# Shaping a nanobody against a PemK-like toxin

The starting design is a 117-residue nanobody with no reliably predicted position on its target, a PemK-like, MazF-like toxin of a type II toxin-antitoxin system from Pseudonardiales' order of actinomycetes, formally Pseudonocardiales.

Target sequence: MRRGEVWHYEPVIARAGQSTTRLIVSADSINRNEALPVVYVMHVVDSDPASLLAVRIGEQGWALATEIDRPVRKRLTEKLGEATTAEMEQVDAALRAVFDV

Starting binder: QVQLAESGGGLVQPGGSLRLSCSASGGTRRILAMGWYRQAPGKQRELVASIFYGVRDITNYADSVKGRFTISRDNVEKRVYLEMNNLKPEDTAVYYCNAWVARRDYWGQGTQVTVSS

Predicted starting complex, target first:
């Protein structure tokens, strides 16, 4: 797993209308550390939320900087693709705005 | 409390140009991002352009306006502009300024843009 990869998330309990697509946003030093059972992600939704804090990721949907989560690694079951460098620049800007850094 | 004021809307012929301005006042916290949204009657609001402030500003545009619209800001970070060129009837909408300040956003009241012959 690398920062900028888009993965399928397999939920413990499926909920109607909840996205199962995730963008990895944790640093690769966290992603490589197998002693840490989780990574950090943004939820990716399939409808345009019309928000400054949402970033279009190719055909995968919109990554929401306001929806950050730390799933267990094994729940990320299938790599679906990768964000471009330009898309990740926008993700970085949105995360800085959310965290005021 | 940040207060946003839009100006520069109006009636213009197809192919014309307008410059929207949005000024921010009232707050002491830095603005982290600003954007322009639009909503035509009977349609959903859409993000038209955004700018994230930093050492290098990061801008984004809706596909429908790329190459025609330009978002920019002044150097004091309290005003944002939308230069709209080659306007089309489908650009007719109320345009709203939005600013993200710390952990919340603020909205202007909107300015009408009408593109009609």
């Amino acid at each position: 797993m690398r920062r900028g990869e888009v993965w399928h998330y397999e939920p413990v309990i499926a909920r109607a209308g909840q996205s199962t697509t995730r963008l990895i946003v944790s640093a690769d030093s966290i992603n490589r550390n197998e002693a840490l059972p989780v990574v950090y992600v943004m939820h990716v939704v399939d409808s345009d939320p019309a928000s400054l804090l949402a970033v279009r990721i190719g055909e995968q949907g919109w990554a929401l900087a306001t929806e950050i989560d730390r799933p267990v690694r094994k729940r990320l079951t299938e790599k679906l693709g990768e964000a471009t460098t330009a898309e990740m620049e926008q993700v970085d800007a949105a995360l800085r705005a959310v965290f005021d850094v | 409390q940040v207060q946003l004021a839009e100006s520069g809307g109006g009636l213009v012929q197809p192919g014309g140009s307008l410059r929207l301005s949005c000024s921010a006042s009232g707050g002491t916290r830095r603005i982290l991002a600003m954007g322009w949204y639009r909503q035509a009657p009977g349609k959903q609001r859409e993000l038209v352009a955004s700018i994230f402030y930093g050492v290098r500003d990061i801008t984004n545009y809706a596909d429908s306006v790329k190459g025609r619209f330009t978002i920019s800001r002044d150097n004091v970070e309290k005003r944002v502009y939308l230069e709209m060129n080659n306007l089309k009837p489908e650009d007719t909408a109320v345009y709203y300024c939005n600013a993200w300040v710390a952990r919340r956003d603020y909205w202007g009241q909107g300015t009408q843009v009408t593109v009609s012959s």

Nothing here was measured; every structure and outcome is a computed prediction. Residues are numbered sequentially along each chain, not by an antibody scheme. Each trial makes swaps in the current lead, the best binder so far.

## 1. R56E + A102S

Binder R56 lies in CDR2 and A102 in CDR3, neither with assignable contacts. Would R56E + A102S strengthen the grip on the target?

No, the predicted grip weakens, and the starting design remains the current lead. The binder still has no dependable placement, so contacts cannot explain why.

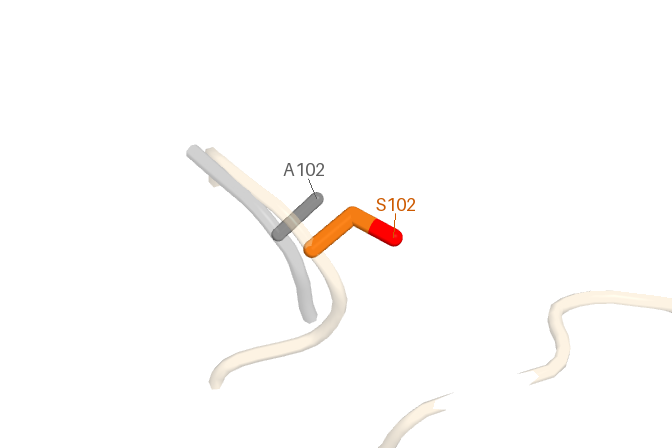
A102S is shown with the old binder laid onto the new pose, the old side chain gray and the new orange; target residues, otherwise blue, are too distant to draw. Dashes in these pictures mark polar contacts in a single prediction; only those that persist from model to model count as bonds in the text.

## 2. L32K + A102G

Binder L32, in CDR1, has no defined partner, and neither does A102. Is L32K + A102G a gain-of-affinity change?

Yes, predicted affinity improves, and both swaps carry forward. K32 rests against target A97 and D100 and forms a salt bridge with the latter, while G102 only grazes them. The charge pair plausibly anchors the binder, though this trial cannot separate the swaps.

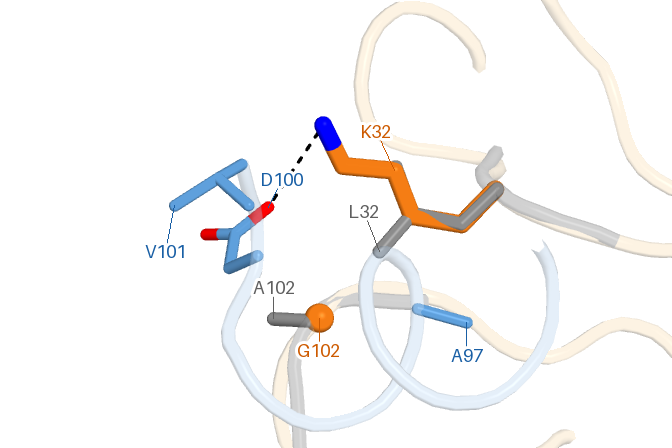
L32K + A102G is shown beside target A97, D100 and V101.

## 3. R56N + T59S

In CDR2, binder R56 forms a salt bridge with target E89, and the backbone of binder T59 hydrogen-bonds to target Q90. Is R56N + T59S enhancing, neutral or detrimental for affinity?

Detrimental, by prediction, so the current lead stays. The binder's placement becomes uncertain again. Removing the charge may be responsible, but T59S could also contribute.

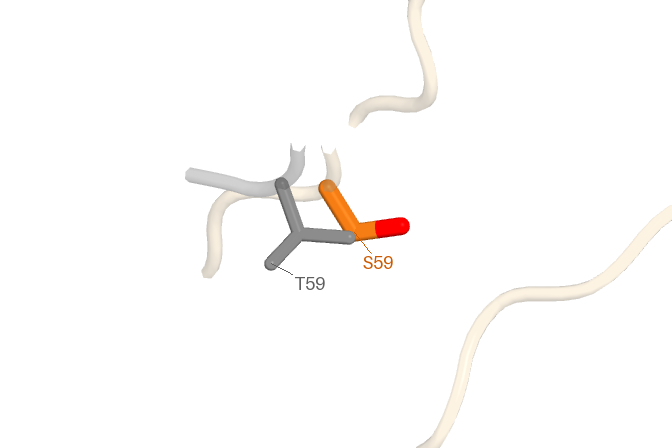
T59S is shown with no target residue near enough to draw.

## 4. K32R + D105E

Binder K32 touches target A97 and D100, while binder D105, in CDR3, has no lasting contact. Would K32R + D105E tighten the grip?

Yes, modelled binding strengthens, and both swaps are kept. R32 retains the salt bridge and adds hydrogen bonds to the target backbone at D100 and V101, probably because arginine offers more donors over a wider span. E105 has no stable partner in this model. Other contacts shift too, including a new salt bridge from binder R29 to target D100, so neither swap earns sole credit.

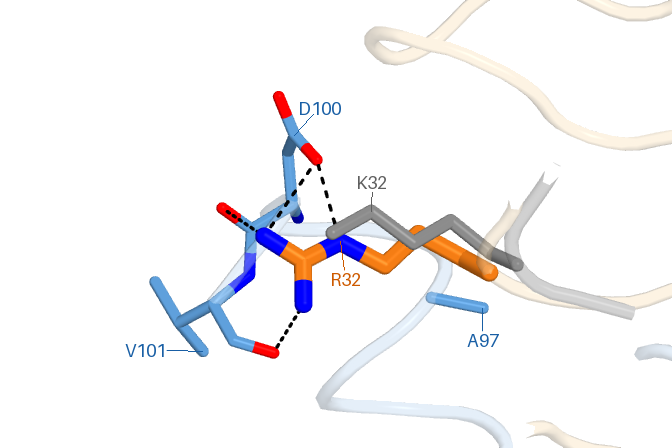
K32R is shown with target A97, D100 and V101.

## 5. V55E + I58V

In CDR2, binder V55 makes no consistent contact, and I58 lies against target Q90 and A93. Does V55E + I58V raise affinity?

Yes, computed affinity rises, making this the current lead. V58 keeps the same partners, E55 finds none, and binder R103 stops packing against target D100. These contacts do not explain the gain.

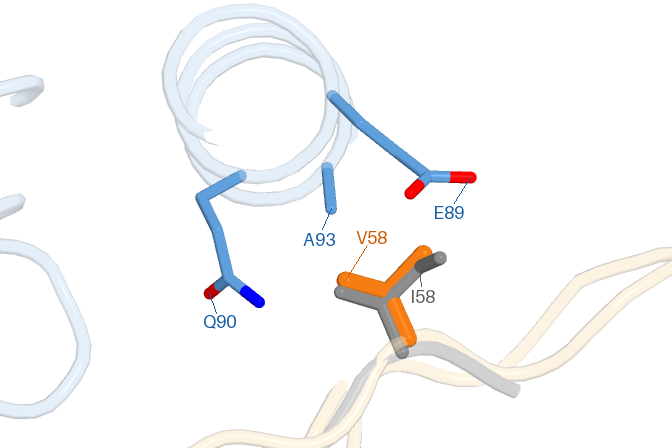
I58V is shown with target E89, Q90 and A93.

## 6. R29Y + W100Y + R103G

Binder R29, in CDR1, now lacks a steady partner. In CDR3, R103 grazes target V98, and W100 lies against target L53 and A97, hydrogen-bonding to the latter's backbone. Is R29Y + W100Y + R103G enhancing, neutral or detrimental?

Enhancing, in the prediction, and all three carry forward. Y100 keeps the packing without the hydrogen bond, while Y29 and G103 make no lasting contact. Binder framework residue Y37 gains contact with target A50 and a hydrogen bond to the target's S51 backbone. Binder R32 trades a bond to the target backbone at D100 for one at R96. Smaller CDR3 side chains may let the binder settle differently.

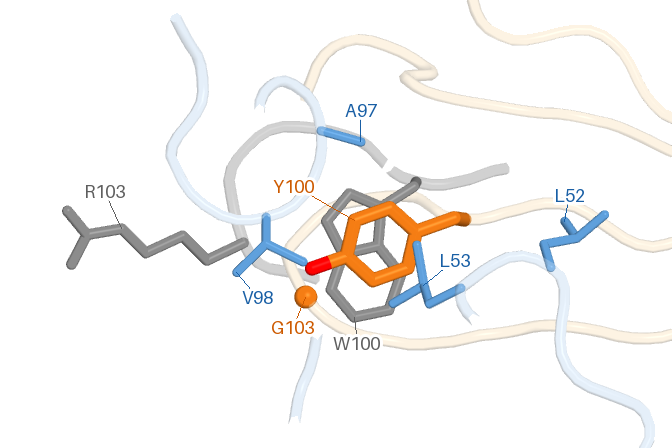
W100Y + R103G is shown with target L52, L53, A97 and V98.

## 7. M34S + F52L

Binder M34, in CDR1, brushes target L52. Binder F52, in CDR2, covers A93, A94 and A97 on the target helix. Would M34S + F52L strengthen the grip?

No, the predicted grip weakens sharply, and the pair is dropped. The new leucine misses target A97, S34 still only brushes target L52, and binder R30 loses its salt bridge to target D100. Alanines make a shallow surface that may suit a broad aromatic ring. Position 34 usually faces a nanobody's core, so serine could also unsettle CDR1.

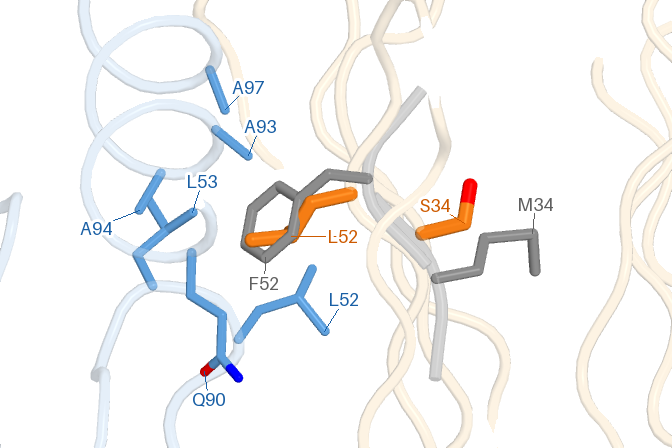
M34S + F52L is shown with target L52, A93, A94 and A97 among the nearby residues.

## 8. Y53I

Binder Y53, in CDR2, has no persistent target contact. Is Y53I a gain-of-affinity swap?

Yes, predicted affinity improves, and the swap is kept. I53 has no steady partner either, but binder A33 now meets target L52, and binder R32 loses its bond to target R96. The benefit is presumably indirect, perhaps through loop shape.

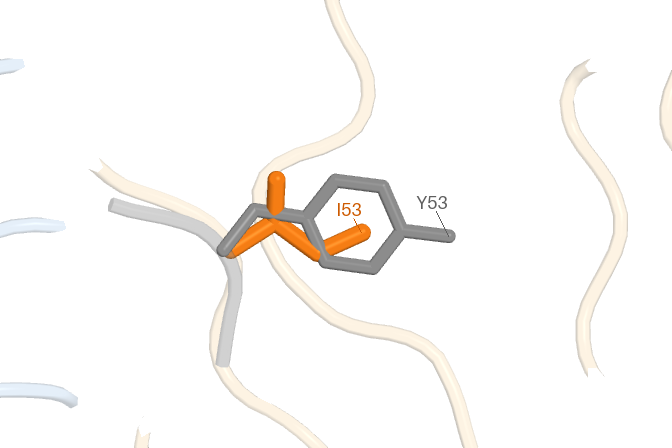
Y53I is shown with no target residue within drawing range.

## 9. A99M

Binder A99, in CDR3, skims target L52. Is A99M enhancing, neutral or detrimental?

Neutral, as computed, so the current lead stands. Methionine also just skims that leucine, suggesting that its extra length adds little to the interface.

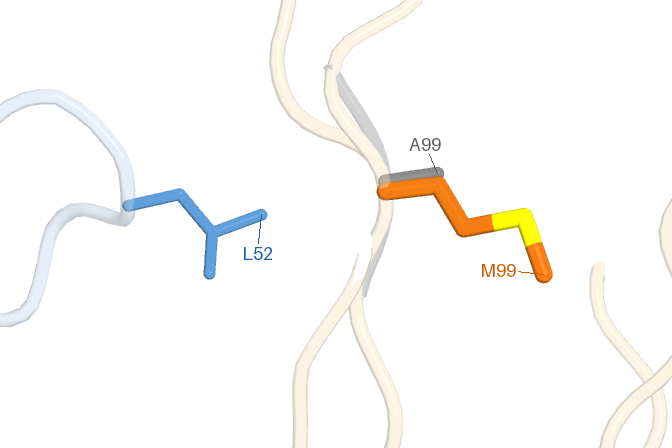
A99M is shown beside target L52.

## 10. R32L

Binder R32 touches target A97, pairs with target D100 and hydrogen-bonds to the target's V101 backbone. Would R32L strengthen the grip?

No, predicted binding is far weaker, and arginine stays. Leucine keeps only the contact with target A97, which binder Y100 no longer packs against. This lone swap isolates position 32, and the likely cause is that leucine can supply neither the charge nor the hydrogen bond.

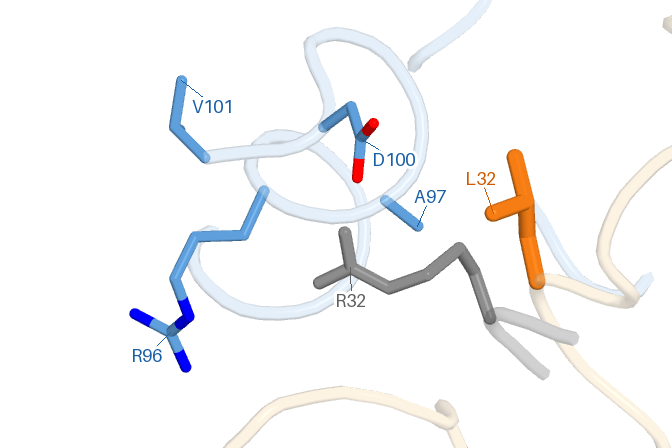
R32L is shown with target R96, A97, D100 and V101.

## 11. V58N + Y100I

Binder V58 rests on target A93, and binder Y100 on target L53 and A97. Does V58N + Y100I raise affinity?

No, modelled affinity is about unchanged, and neither swap is kept. I100 holds both contacts and adds target L52. N58 only grazes target E89 and Q90, and binder T59 loses its backbone hydrogen bond. Gains and losses may cancel.

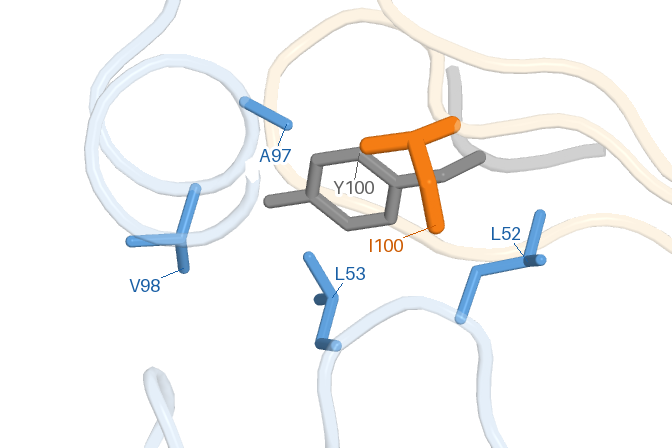
Y100I is shown with target L52, L53, A97 and V98.

## 12. A33V + A99H

Binder A33, in CDR1, sits against target L52, which binder A99 touches lightly. Is A33V + A99H enhancing, neutral or detrimental?

Strongly detrimental in the model, so the current lead stays. V33 still meets the leucine, H99 has no stable contact, and binder T59 loses its bond to target Q90. Since methionine is tolerated at 99, size alone there is an unlikely cause. Crowding at 33 or a poor fit of histidine's polar ring is more plausible.

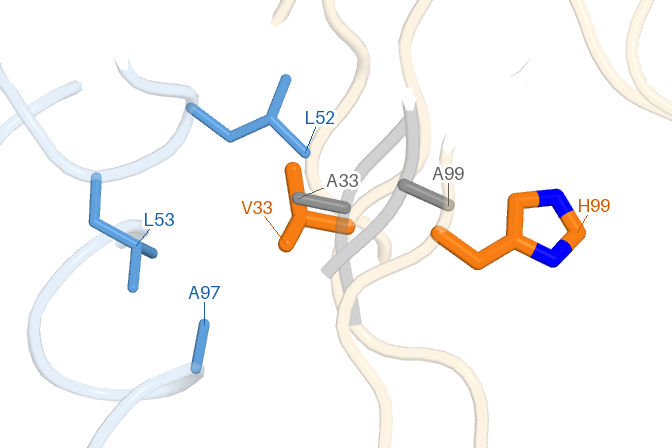
A33V + A99H is shown with target L52, L53 and A97.

## 13. R30G + A33G + N98T

Binder R30, in CDR1, forms a salt bridge with target D100. Binder A33 and CDR3's N98 both press on target L52. Would R30G + A33G + N98T tighten the grip?

No, the predicted grip loosens, and the swaps are discarded. The salt bridge disappears, and G33 and T98 scarcely reach the leucine. Either loss could matter, as could the flexibility of two new glycines.

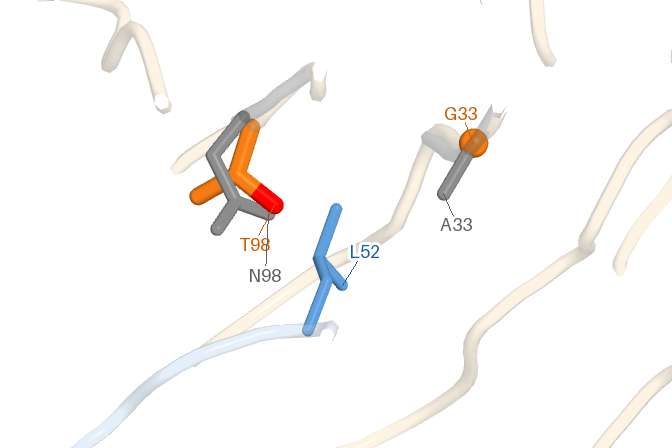
A33G + N98T is shown beside target L52.

## 14. Y100F

Binder Y100 lies against target L53 and A97. Is Y100F a gain-of-affinity swap?

No, computed affinity hardly moves, and tyrosine stays. Phenylalanine keeps both contacts and adds target V98, suggesting that the hydroxyl is dispensable.

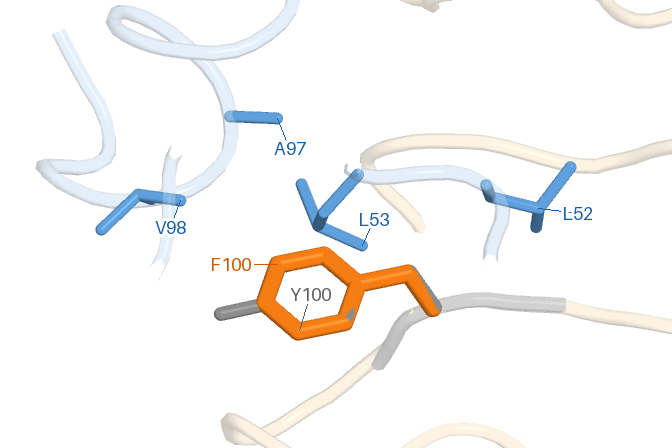
Y100F is shown with target L52, L53, A97 and V98.

## 15. A33P + E105D

Binder A33 touches target L52. In the current lead, binder E105 lies against target S51 and L52, hydrogen-bonding to the serine and to the leucine's backbone. Is A33P + E105D enhancing, neutral or detrimental?

Detrimental by a large predicted margin, and the pair is dropped. P33 touches target L52 and A97, but D105 has no steady contact. Aspartate may be too short to reach the target loop, and proline may distort CDR1; the trial cannot apportion the loss.

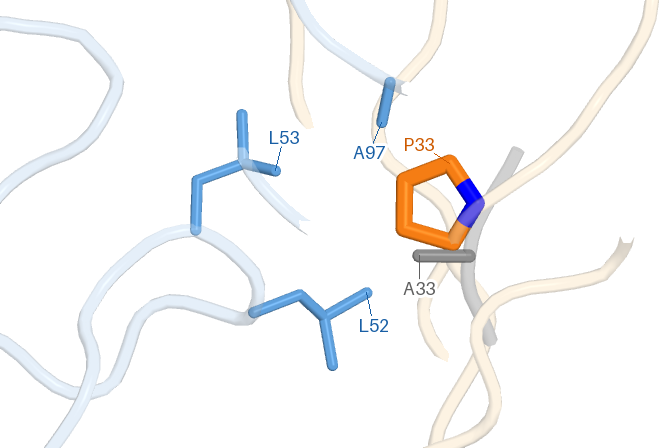
A33P is shown with target L52, L53 and A97.

## 16. Y100S

Binder Y100 spans target L53 and A97. Would Y100S strengthen the grip?

No, predicted binding stays roughly where it was, and the current lead is retained. Serine touches target L53 and hydrogen-bonds to the target's L52 backbone, as binder E105 loses its own bond there. A large side chain appears unnecessary at this position.

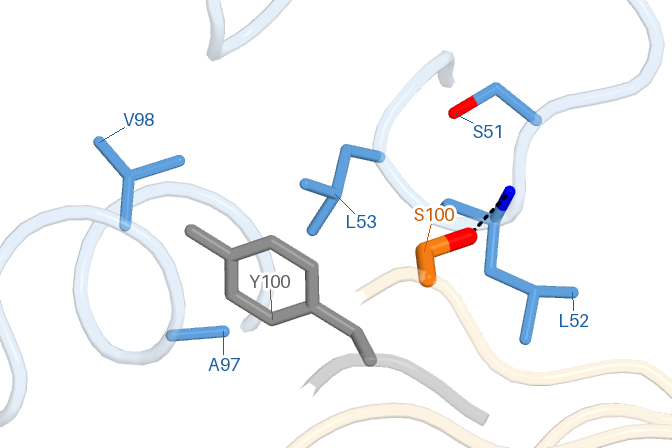
Y100S is shown with target S51, L52, L53, A97 and V98.

## What this target wants

The best design comes from trial 8 and carries R29Y + L32R + Y53I + V55E + I58V + W100Y + A102G + R103G + D105E. It is predicted to be far better than the start, with a confidently modelled interface.

Final binder: QVQLAESGGGLVQPGGSLRLSCSASGGTYRIRAMGWYRQAPGKQRELVASIFIGERDVTNYADSVKGRFTISRDNVEKRVYLEMNNLKPEDTAVYYCNAYVGGREYWGQGTQVTVSS

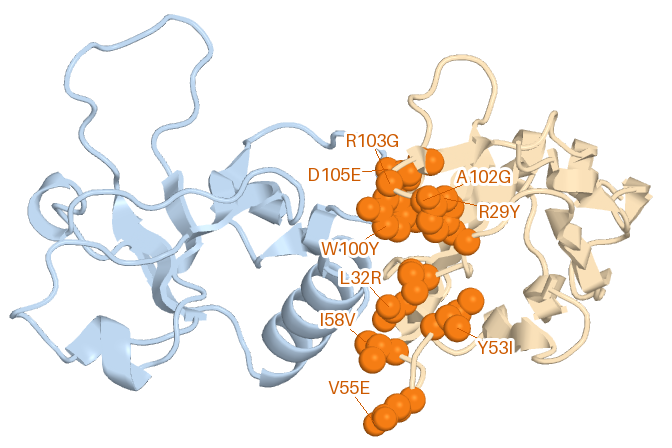
The final complex shows the target in pale blue and the binder in pale orange, with side chains that differ from the start as orange spheres.

The predictions favor positive charge facing target D100, near the chain's end. The clearest case is arginine at binder position 32, which also bonds to the target backbone, with binder R30 supplying another salt bridge. Along the target helix, they favor aromatic binder F52 over the alanines, accompanied by binder V58 on target A93 and binder T59 and N60 at target Q90.

At the target's A50 to L53 loop, the favored binder has a small A33 and N98 against target L52, with Y37 and a long E105 providing hydrogen bonds. Binder position 100 is permissive, accepting tyrosine, phenylalanine or serine.

The predictions argue most directly against leucine at binder position 32. They also discourage replacing binder A33, shrinking M34 or F52, shortening E105, placing histidine at 99, or removing the charge of R30 or R56, although each of those warnings rests on combined swaps.